# Reading an antibody interface on a bacterial aspartic protease

The starting design is an antibody Fv of 226 residues, modelled against a bacterial clan AA aspartic protease. It sits on a patch of strands and neighboring loops, which it touches with both its heavy chain (HC) and its light chain (LC).

Target sequence, possibly one domain of the protein: MMTGVVNAALEASLRLSVEDTHGQVHEVEVILDTGFNGFLPLSSTVIGTLGLPWLYRQQGQLADGNLRVLDVFAASILWDGQRRTVEVEALDAQPLIGMALMRGYELRVHVQPGGVVTIAAVP

Starting design: VH: QVQLVQSGAEVKKPGASVKVSCKASGYTFRYIIIHWVRQAPGQGLEWMGYILIAYGHTKYNEKFKGKATMTSDTSASTAYMELSSLRSDDTAVYYCARRSDSSGALAYWGQGTTVTVSS VL: DIVMTQSPSTLSASVGDRVTITCKASQSVEKYLAWYQQKPGKAPKLLISDATNLASGVPSRFSGSGSGTEFTLTISSLQPDDFATYFCQQYAQLPLTFGQGTKLEIK

The predicted pose of the binder on its target:
């Protein structure tokens, strides 16, 4: 089971452990977004600081409708006590986690500032 | 110096499997990504997929899903590719390759492993 | 998949000639295009990355140009060592795809 908190902006937040290029673990604050069906977009600055390995490029459509080539990286994260390798798109936006990463988990949110966020595996 | 050294040539019968190795040397890097590229006789180059050695993370060209299985041994800095249920049209030279530090282009290539499938 | 189409398929030229090989992509690959040289029985050798960047140790007579969907490899003065097969390859998206190759033969 993982826990987080609702921030003052009424966003469900979680601290996600991400491994850097030297094997050291860093925490990245991420916002849970049930409207996002992907895994873990991170900024170029965070990717560079952590030294995440580049994997490939893929064309994608941004929220403004523009088509562009996006760089994709690999990250090793701690998810519910287990290491997990996920693909990271380089996007200069607030770090998110989406439905693909949460697959197989129940999300509970007490929607108020300071409210508890819980993510538990579905039995 | 970055070097990629592949296992030797293989001759196999239809229905068999083969495992090709690719050892990366030159220096140890946690995120060694090895691409596999095949070249059938008289044909061009086809990208088969890649593996990130440290984590075993793979991406396959859909054409080769079910045919190829990529694995790694992190302590040996070695990538493997196994081809199953071999057919005569799997006869090819199989290359491993690594991108440059500055671009996505494949700068370092193994010498190639010839796999011949004949009855 | 992005289809890469090279022309010509075979090119005959003499030592000292200026040679041009073209590569067309079925959709924009921006600058994410490489050129490789391959001699019989050997692995490909990277010549050009990012459409225009000469790889380390490659003679300055090789140059690349283009962006988007059309690209050109130029050899300004052909040398005997340059007869080989040349491939373009895009890395703008997966799967990575190569052109069918251009065989450069010396007259």
């Amino acid at each position: 089971m993982m826990t987080g908190v609702v921030n003052a902006a009424l966003e469900a937040s979680l601290r996600l452990s991400v491994e850097d290029t030297h094997g050291q673990v860093h925490e990245v604050e991420v916002i849970l977004d049930t409207g996002f069906n992907g895994f873990l977009p991170l900024s170029s600055t965070v990717i560079g600081t952590l030294g995440l390995p580049w994997l490939y490029r893929q064309q994608g459509q941004l929220a403004d409708g523009n088509l562009r080539v996006l760089d994709v990286f690999a990250a090793s994260i701690l998810w519910d006590g287990q290491r997990r390798t996920v693909e990271v798109e380089a996007l200069d936006a607030q770090p998110l986690i989406g439905m693909a990463l949460m697959r197989g988990y129940e999300l509970r949110v007490h929607v108020q500032p300071g409210g508890v966020v819980t993510i538990a595996a579905v039995p | 110096q970055v070097q990629l050294v592949q296992s030797g040539a293989e001759v196999k019968k239809p229905g068999a499997s083969v495992k090709v190795s690719c050892k990366a040397s030159g220096y140890t890097f946690r995120y060694i990504i090895i691409h596999w590229v095949r070249q059938a006789p008289g044909q061009g180059l086809e990208w088969m997929g890649y593996i990130l050695i440290a984590y075993g993370h793979t991406k396959y060209n859909e054409k080769f899903k079910g045919k190829a299985t990529m694995t790694s041994d992190t302590s040996a800095s070695t990538a493997y590719m196994e081809l199953s249920s071999l057919r005569s049209d799997d006869t090819a030279v199989y290359y491993c390759a690594r991108r440059s530090d500055s671009s996505g282009a494949l700068a370092y290539w193994g010498q190639g492993t010839t796999v011949t499938v004949s009855s | 998949d992005i289809v890469m189409t090279q022309s010509p398929s075979t090119l005959s030229a003499s030592v000292g000639d200026r040679v041009t090989i073209t590569c067309k992509a079925s959709q924009s690959v921006e600058k994410y295009l490489a050129w490789y040289q391959q001699k019989p029985g050997k692995a490909p050798k990277l010549l050009i990355s990012d459409a225009t960047n000469l790889a380390s140790g490659v003679p300055s007579r090789f140059s690349g140009s283009g962006s988007g969907t059309e690209f050109t490899l130029t050899i300004s003065s052909l040398q005997p060592d340059d007869f080989a097969t040349y491939f373009c390859q895009q890395y703008a998206q997966l799967p990575l795809t190569f052109g069918q190759g251009t065989k450069l033969e010396i007259k």

Antibody residues carry an HC or LC label here, and unlabelled residues belong to the target. Numbering runs sequentially along each chain and follows no antibody scheme.

The target stretch from Pro53 to Gln59 runs through the site. HC Arg99 lies against Trp54, CDR-H2 covers Leu55 and Tyr56, and the LC loops continue along Arg57 and Gln58. Salt bridges join HC Arg30 to Glu19 and HC Lys59 to Glu87.

Each mutant is compared with the parent, meaning the best design up to that point. All structures and outcomes come from prediction, with nothing measured at the bench.

## Around Tyr56 and Arg57

HC Y50E puts a glutamate in place of the CDR-H2 tyrosine that rests on Leu55 and Tyr56. The mutant ranks lower, and the model cannot place it with confidence. A short, charged side chain is probably a poor cover for these largely nonpolar neighbors.

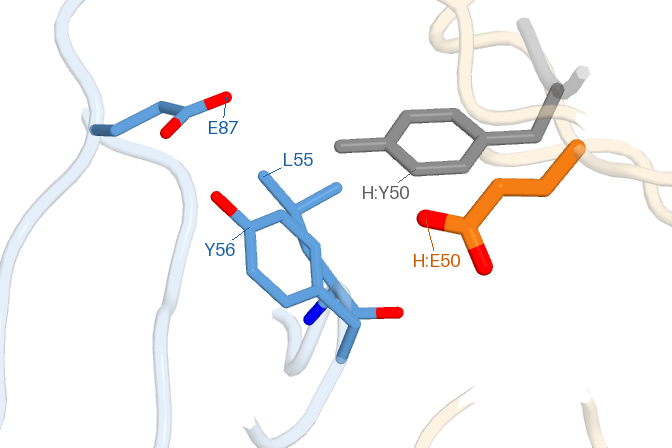
HC Y50E beside Leu55, Tyr56 and Glu87, with the old side chain in gray, the new one in orange and target residues in blue. The close-ups each come from a single predicted structure, whose polar contacts are dashed; the description keeps to bonds found in a majority of the models.

HC Lys59 lies along Tyr56, hydrogen bonds to it and pairs with Glu87. With HC K59F, computed binding goes down, and no reliable pose emerges. Phenylalanine offers neither a charge nor a hydrogen bond donor, which likely accounts for the loss.

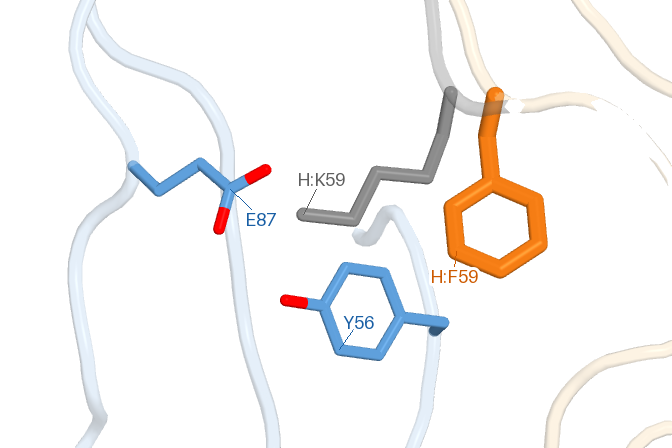
HC K59F with target residues Tyr56 and Glu87.

In CDR-L1, LC Y32E exchanges a ring that leans on Arg57 for an acid. The modelled interaction gets weaker, leaving the binding geometry uncertain. Opposite charges look attractive on paper, but Arg57 may be better served by a flat ring to lie against.

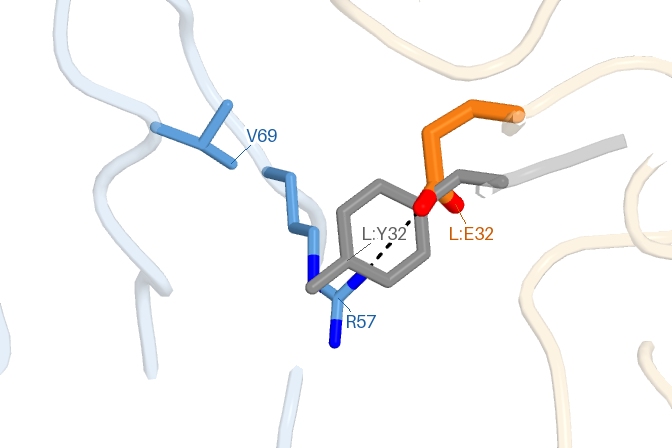
LC Y32E next to the target's Arg57 and Val69.

## The CDR1 loops at Pro53 and Val69

HC Y31F removes the hydroxyl from a CDR-H1 tyrosine that touches Thr21 and Pro53. The substitution is expected to enhance affinity, and this mutant becomes the parent. Phenylalanine touches the same two residues, so the contacts do not explain the gain. Perhaps the hydroxyl was giving up water without finding a good partner.

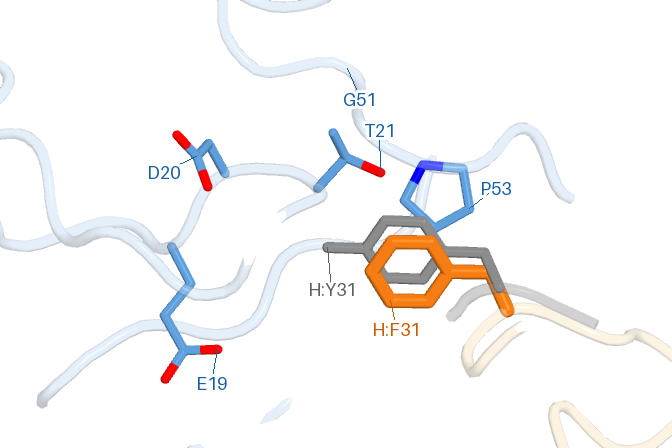
HC Y31F among Glu19, Asp20, Thr21, Gly51 and Pro53.

LC E30Y places a tyrosine where a glutamate meets Val69. Computed binding goes up, and the substitution is carried forward alongside HC Phe31. The tyrosine reaches both Val69 and Gln59. Nearby, LC Gln93 gains contact with Gln59, while LC Gln27 loses its hydrogen bond to it. A broad ring plausibly suits the nonpolar valine better than a carboxylate does.

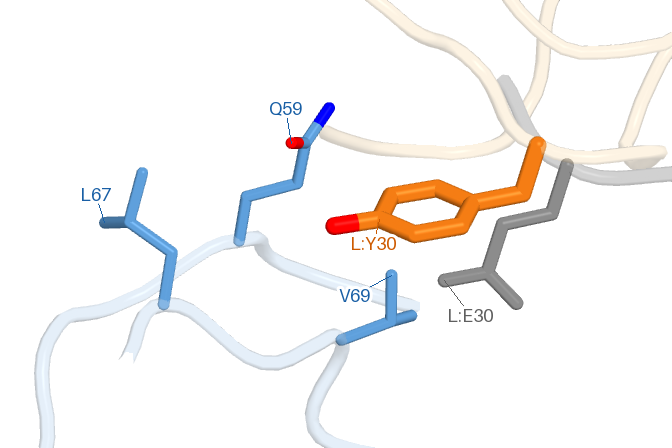
LC E30Y with Gln59, Leu67 and Val69 of the target.

## Heavy chain contacts at Thr21 and Thr85

HC F31D trades the ring on Thr21 and Pro53 for a small acid. The ranking hardly moves, so the parent keeps its phenylalanine. Aspartate touches only Pro53, while HC Arg99 gains a hydrogen bond to the Trp54 backbone. That bond may offset the lost packing, or the position may simply be permissive.

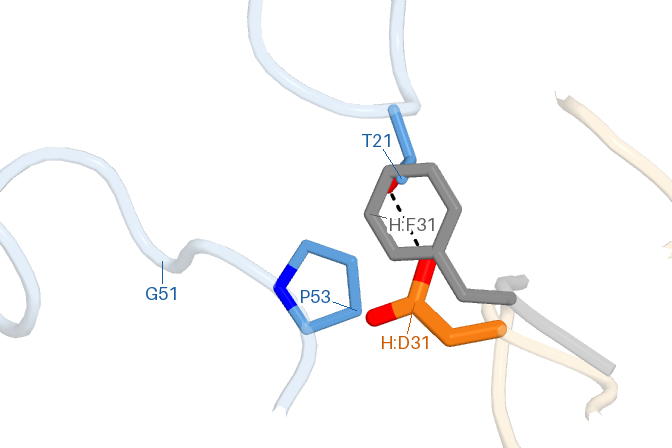
HC F31D near Thr21, Gly51 and Pro53.

In the current parent, HC Tyr55 spreads over Ala74, Ser76 and Thr85. Replacing it with leucine, HC Y55L, leaves computed binding about level and is not kept. Only the Thr85 contact survives, and the bond from HC Arg99 to the Trp54 backbone appears again. The ring's wider reach seems dispensable.

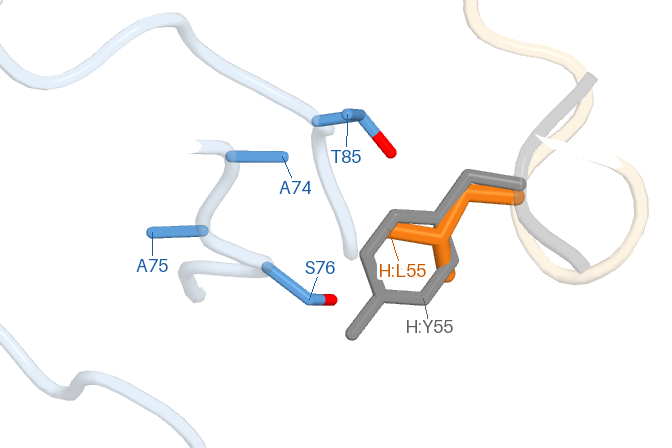
HC Y55L facing Ala74, Ala75, Ser76 and Thr85.

## The light chain along Tyr56 to Gln59

LC L94V shortens the CDR-L3 leucine that sits against Tyr56. This is expected to reduce affinity. Valine still touches Tyr56, its backbone hydrogen bonds to Arg57 and Gln58, and HC Arg99 bonds to the Trp54 backbone, but LC Tyr32 loses Val69. The added bonds apparently fail to make up for a poorer fit.

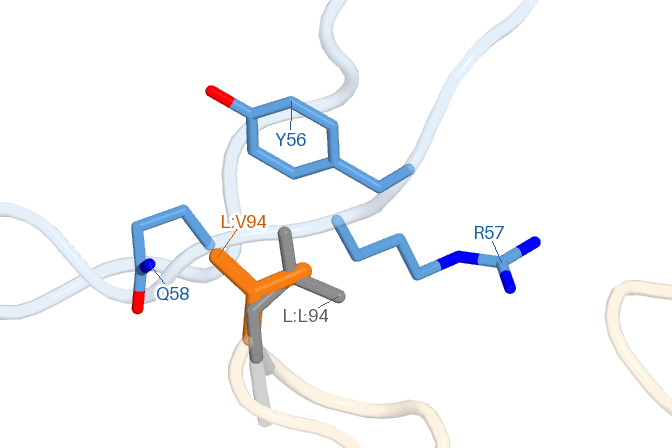
LC L94V alongside Tyr56, Arg57 and Gln58.

LC Q27H alters a CDR-L1 glutamine that only grazes Gln59. The mutant ranks about even with the parent, which stays in place. Histidine makes no lasting contact with the target, and there was probably little here to lose.

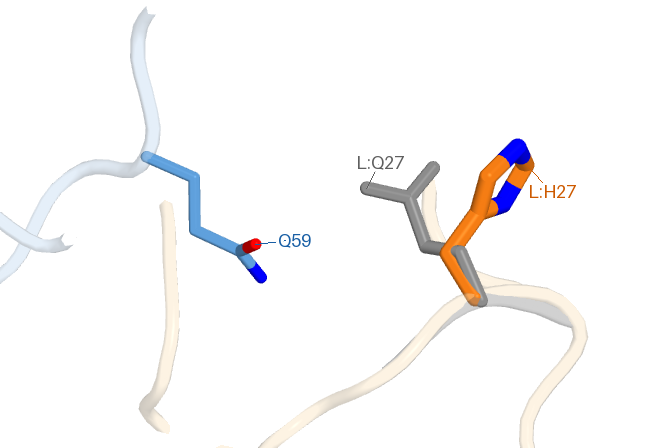
LC Q27H and the target's Gln59.

LC Tyr32 now rests on Val69 as well as Arg57, and LC Y32N swaps it for a small amide. The result is a weaker modelled interaction. Asparagine hydrogen bonds to Arg57 but gives up the packing on both residues, and LC Gln93 slips off Gln59. As with glutamate, a small polar group seems a poor replacement for the ring.

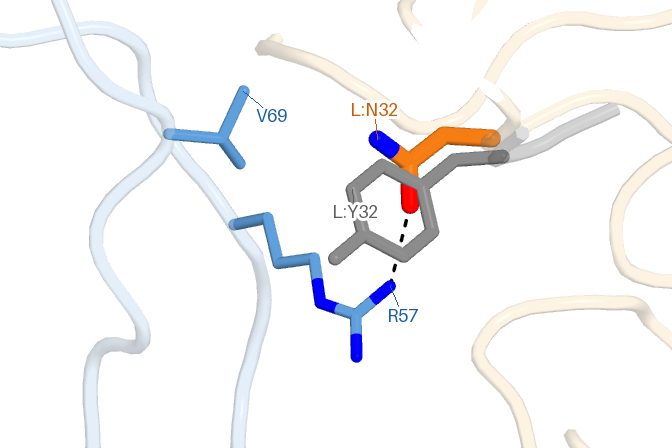
LC Y32N with Arg57 and Val69.

LC L94W introduces tryptophan at the leucine contacting Tyr56. Computed binding drops sharply, and the model finds no convincing arrangement for the complex. Taken with the valine result, this suggests a space that fits leucine closely, with the indole too bulky for it.

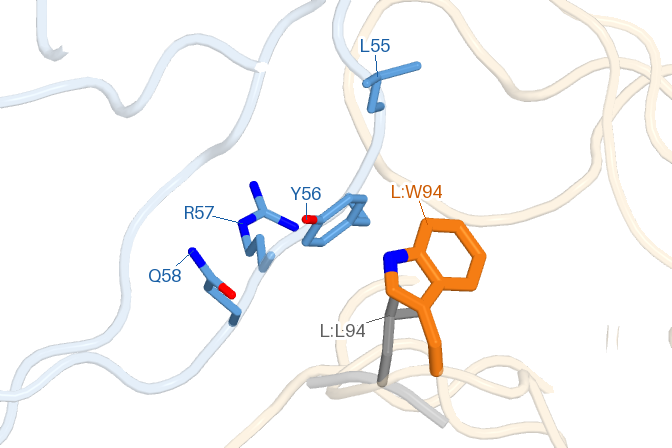
LC L94W beside Leu55, Tyr56, Arg57 and Gln58.

LC Q27G removes the side chain that brushes Gln59 altogether. Predicted affinity is essentially unchanged, and the parent is retained. Glycine has no stable target contact, LC Gln93 switches from packing against Gln59 to hydrogen bonding with it, and HC Arg30 bonds to the Thr21 backbone. The side chain of LC Gln27 again appears to contribute little.

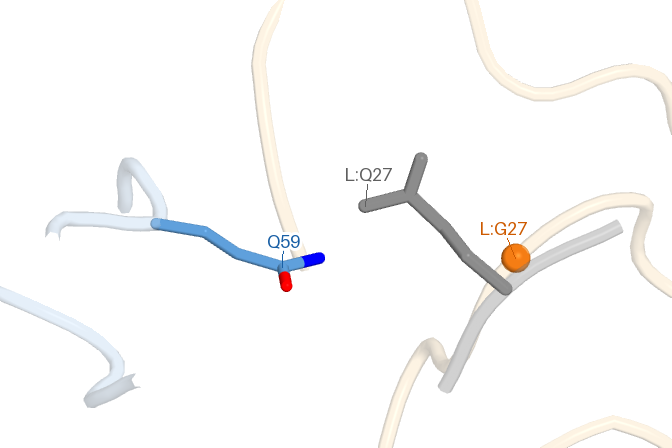
LC Q27G shown with Gln59.

LC Y32F keeps the ring that lies on Arg57 and Val69 but drops its hydroxyl. The modelled interaction holds steady, and the parent keeps tyrosine. Phenylalanine stays on Arg57, although its Val69 contact is lost, as is that of LC Gln93 with Gln59. The asparagine mutant lost those too, which points to the ring against Arg57 as the feature that matters.

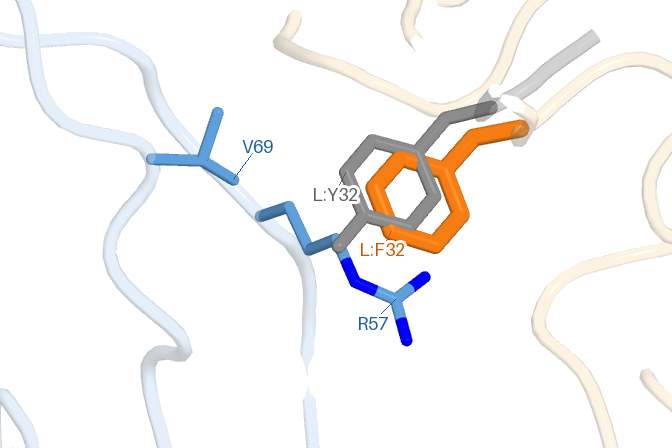
LC Y32F by target residues Arg57 and Val69.

## CDR-H2 over Leu55 and Glu87

HC Y50R replaces the tyrosine on Leu55 and Tyr56 with a long, positive side chain. It ranks far lower than the parent and yields no trustworthy pose. Although Glu87 is nearby, both charges have now fared poorly here, suggesting that this spot calls for uncharged packing.

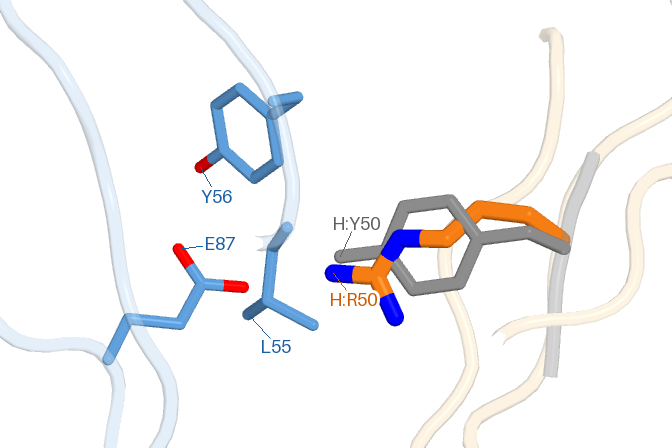
HC Y50R laid onto the parent's pose, with Leu55, Tyr56 and Glu87.

HC His57 touches Leu55, Thr85 and Glu87 and hydrogen bonds to that glutamate. Enlarging its ring with HC H57Y sends computed binding down. Tyrosine makes the same set of contacts, but HC Tyr55 loses Thr85 and LC Gln93 loses Gln59. The larger ring may crowd its neighbors, though the contacts leave the cause unsettled.

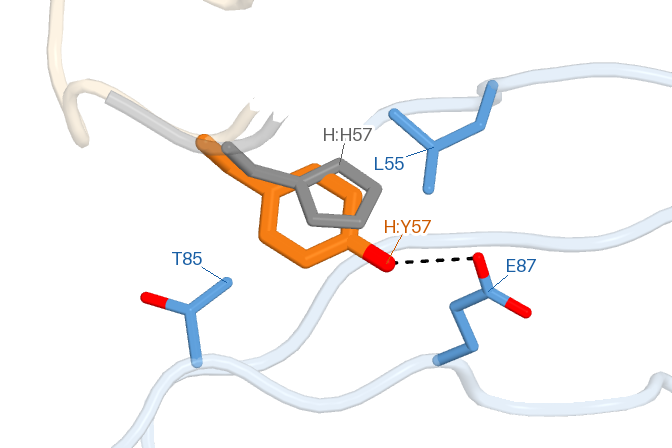
HC H57Y with Leu55, Thr85 and Glu87.

## The flanks at Pro53 and Gln58

HC F31L puts a branched aliphatic side chain where the ring meets Thr21 and Pro53. The modelled interaction gets stronger, making this mutant the parent. Leucine keeps both contacts and HC Arg30 gains a hydrogen bond to the Thr21 backbone, while LC Gln93 comes away from Gln59. A compact nonpolar group may let the loop settle better while preserving the Thr21 contact that aspartate lost.

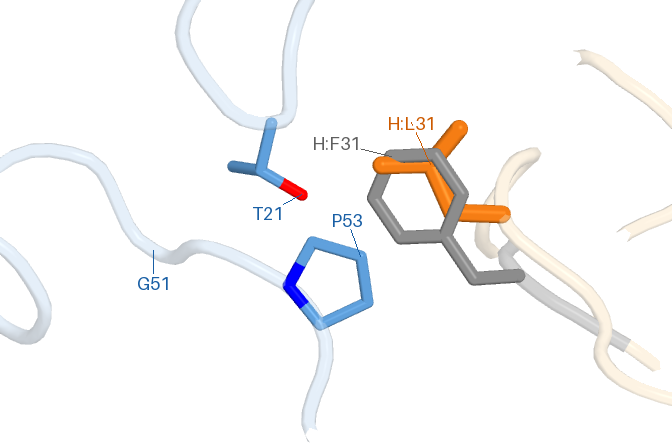
HC F31L next to Thr21, Gly51 and Pro53.

LC Q93Y brings an aromatic ring to the CDR-L3 glutamine that lies against Gln58. A large loss of affinity is predicted, and the substitution is dropped. With no dependable pose to inspect, the reason is a guess: a rigid ring may not fit where the flexible glutamine does.

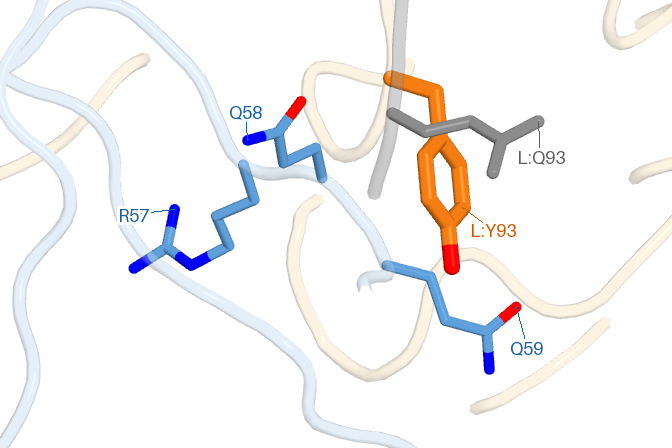
LC Q93Y alongside Arg57, Gln58 and Gln59.

## What this surface asks of a binder

The top design of the series differs from the start by HC Y31L and LC E30Y. It ranks far higher than the starting design, and its interface is predicted with moderate confidence.

Its sequence: VH: QVQLVQSGAEVKKPGASVKVSCKASGYTFRLIIIHWVRQAPGQGLEWMGYILIAYGHTKYNEKFKGKATMTSDTSASTAYMELSSLRSDDTAVYYCARRSDSSGALAYWGQGTTVTVSS VL: DIVMTQSPSTLSASVGDRVTITCKASQSVYKYLAWYQQKPGKAPKLLISDATNLASGVPSRFSGSGSGTEFTLTISSLQPDDFATYFCQQYAQLPLTFGQGTKLEIK

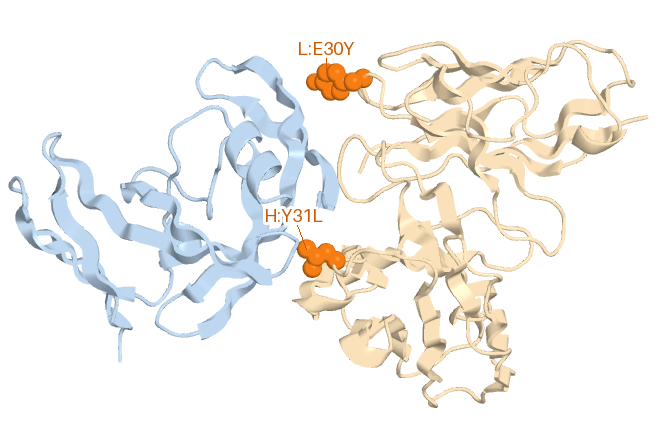
The whole final complex, with the target in pale blue, the binder in pale orange and the side chains that differ from the start as orange spheres.

The predictions favor an interface carried by close packing along Leu55 to Gln58. That means tyrosine at HC 50 over Leu55 and Tyr56, leucine at LC 94 against Tyr56, tyrosine or phenylalanine at LC 32 on Arg57, and glutamine at LC 93 beside Gln58. Glu87 is best matched by the lysine at HC 59 and the histidine at HC 57.

The computed gains lie on the flanks, with leucine at HC 31 on Thr21 and Pro53 and tyrosine at LC 30 on Gln59 and Val69. LC 27 tolerates histidine or glycine, and HC 55 tolerates leucine.

The models argue against a charge at HC 50, small polar residues at LC 32, phenylalanine at HC 59, valine at LC 94, and bulkier aromatics at HC 57, LC 93 or LC 94. In these comparisons, an added hydrogen bond is no guarantee of a higher rank, especially when it comes at the expense of a side chain that already fits.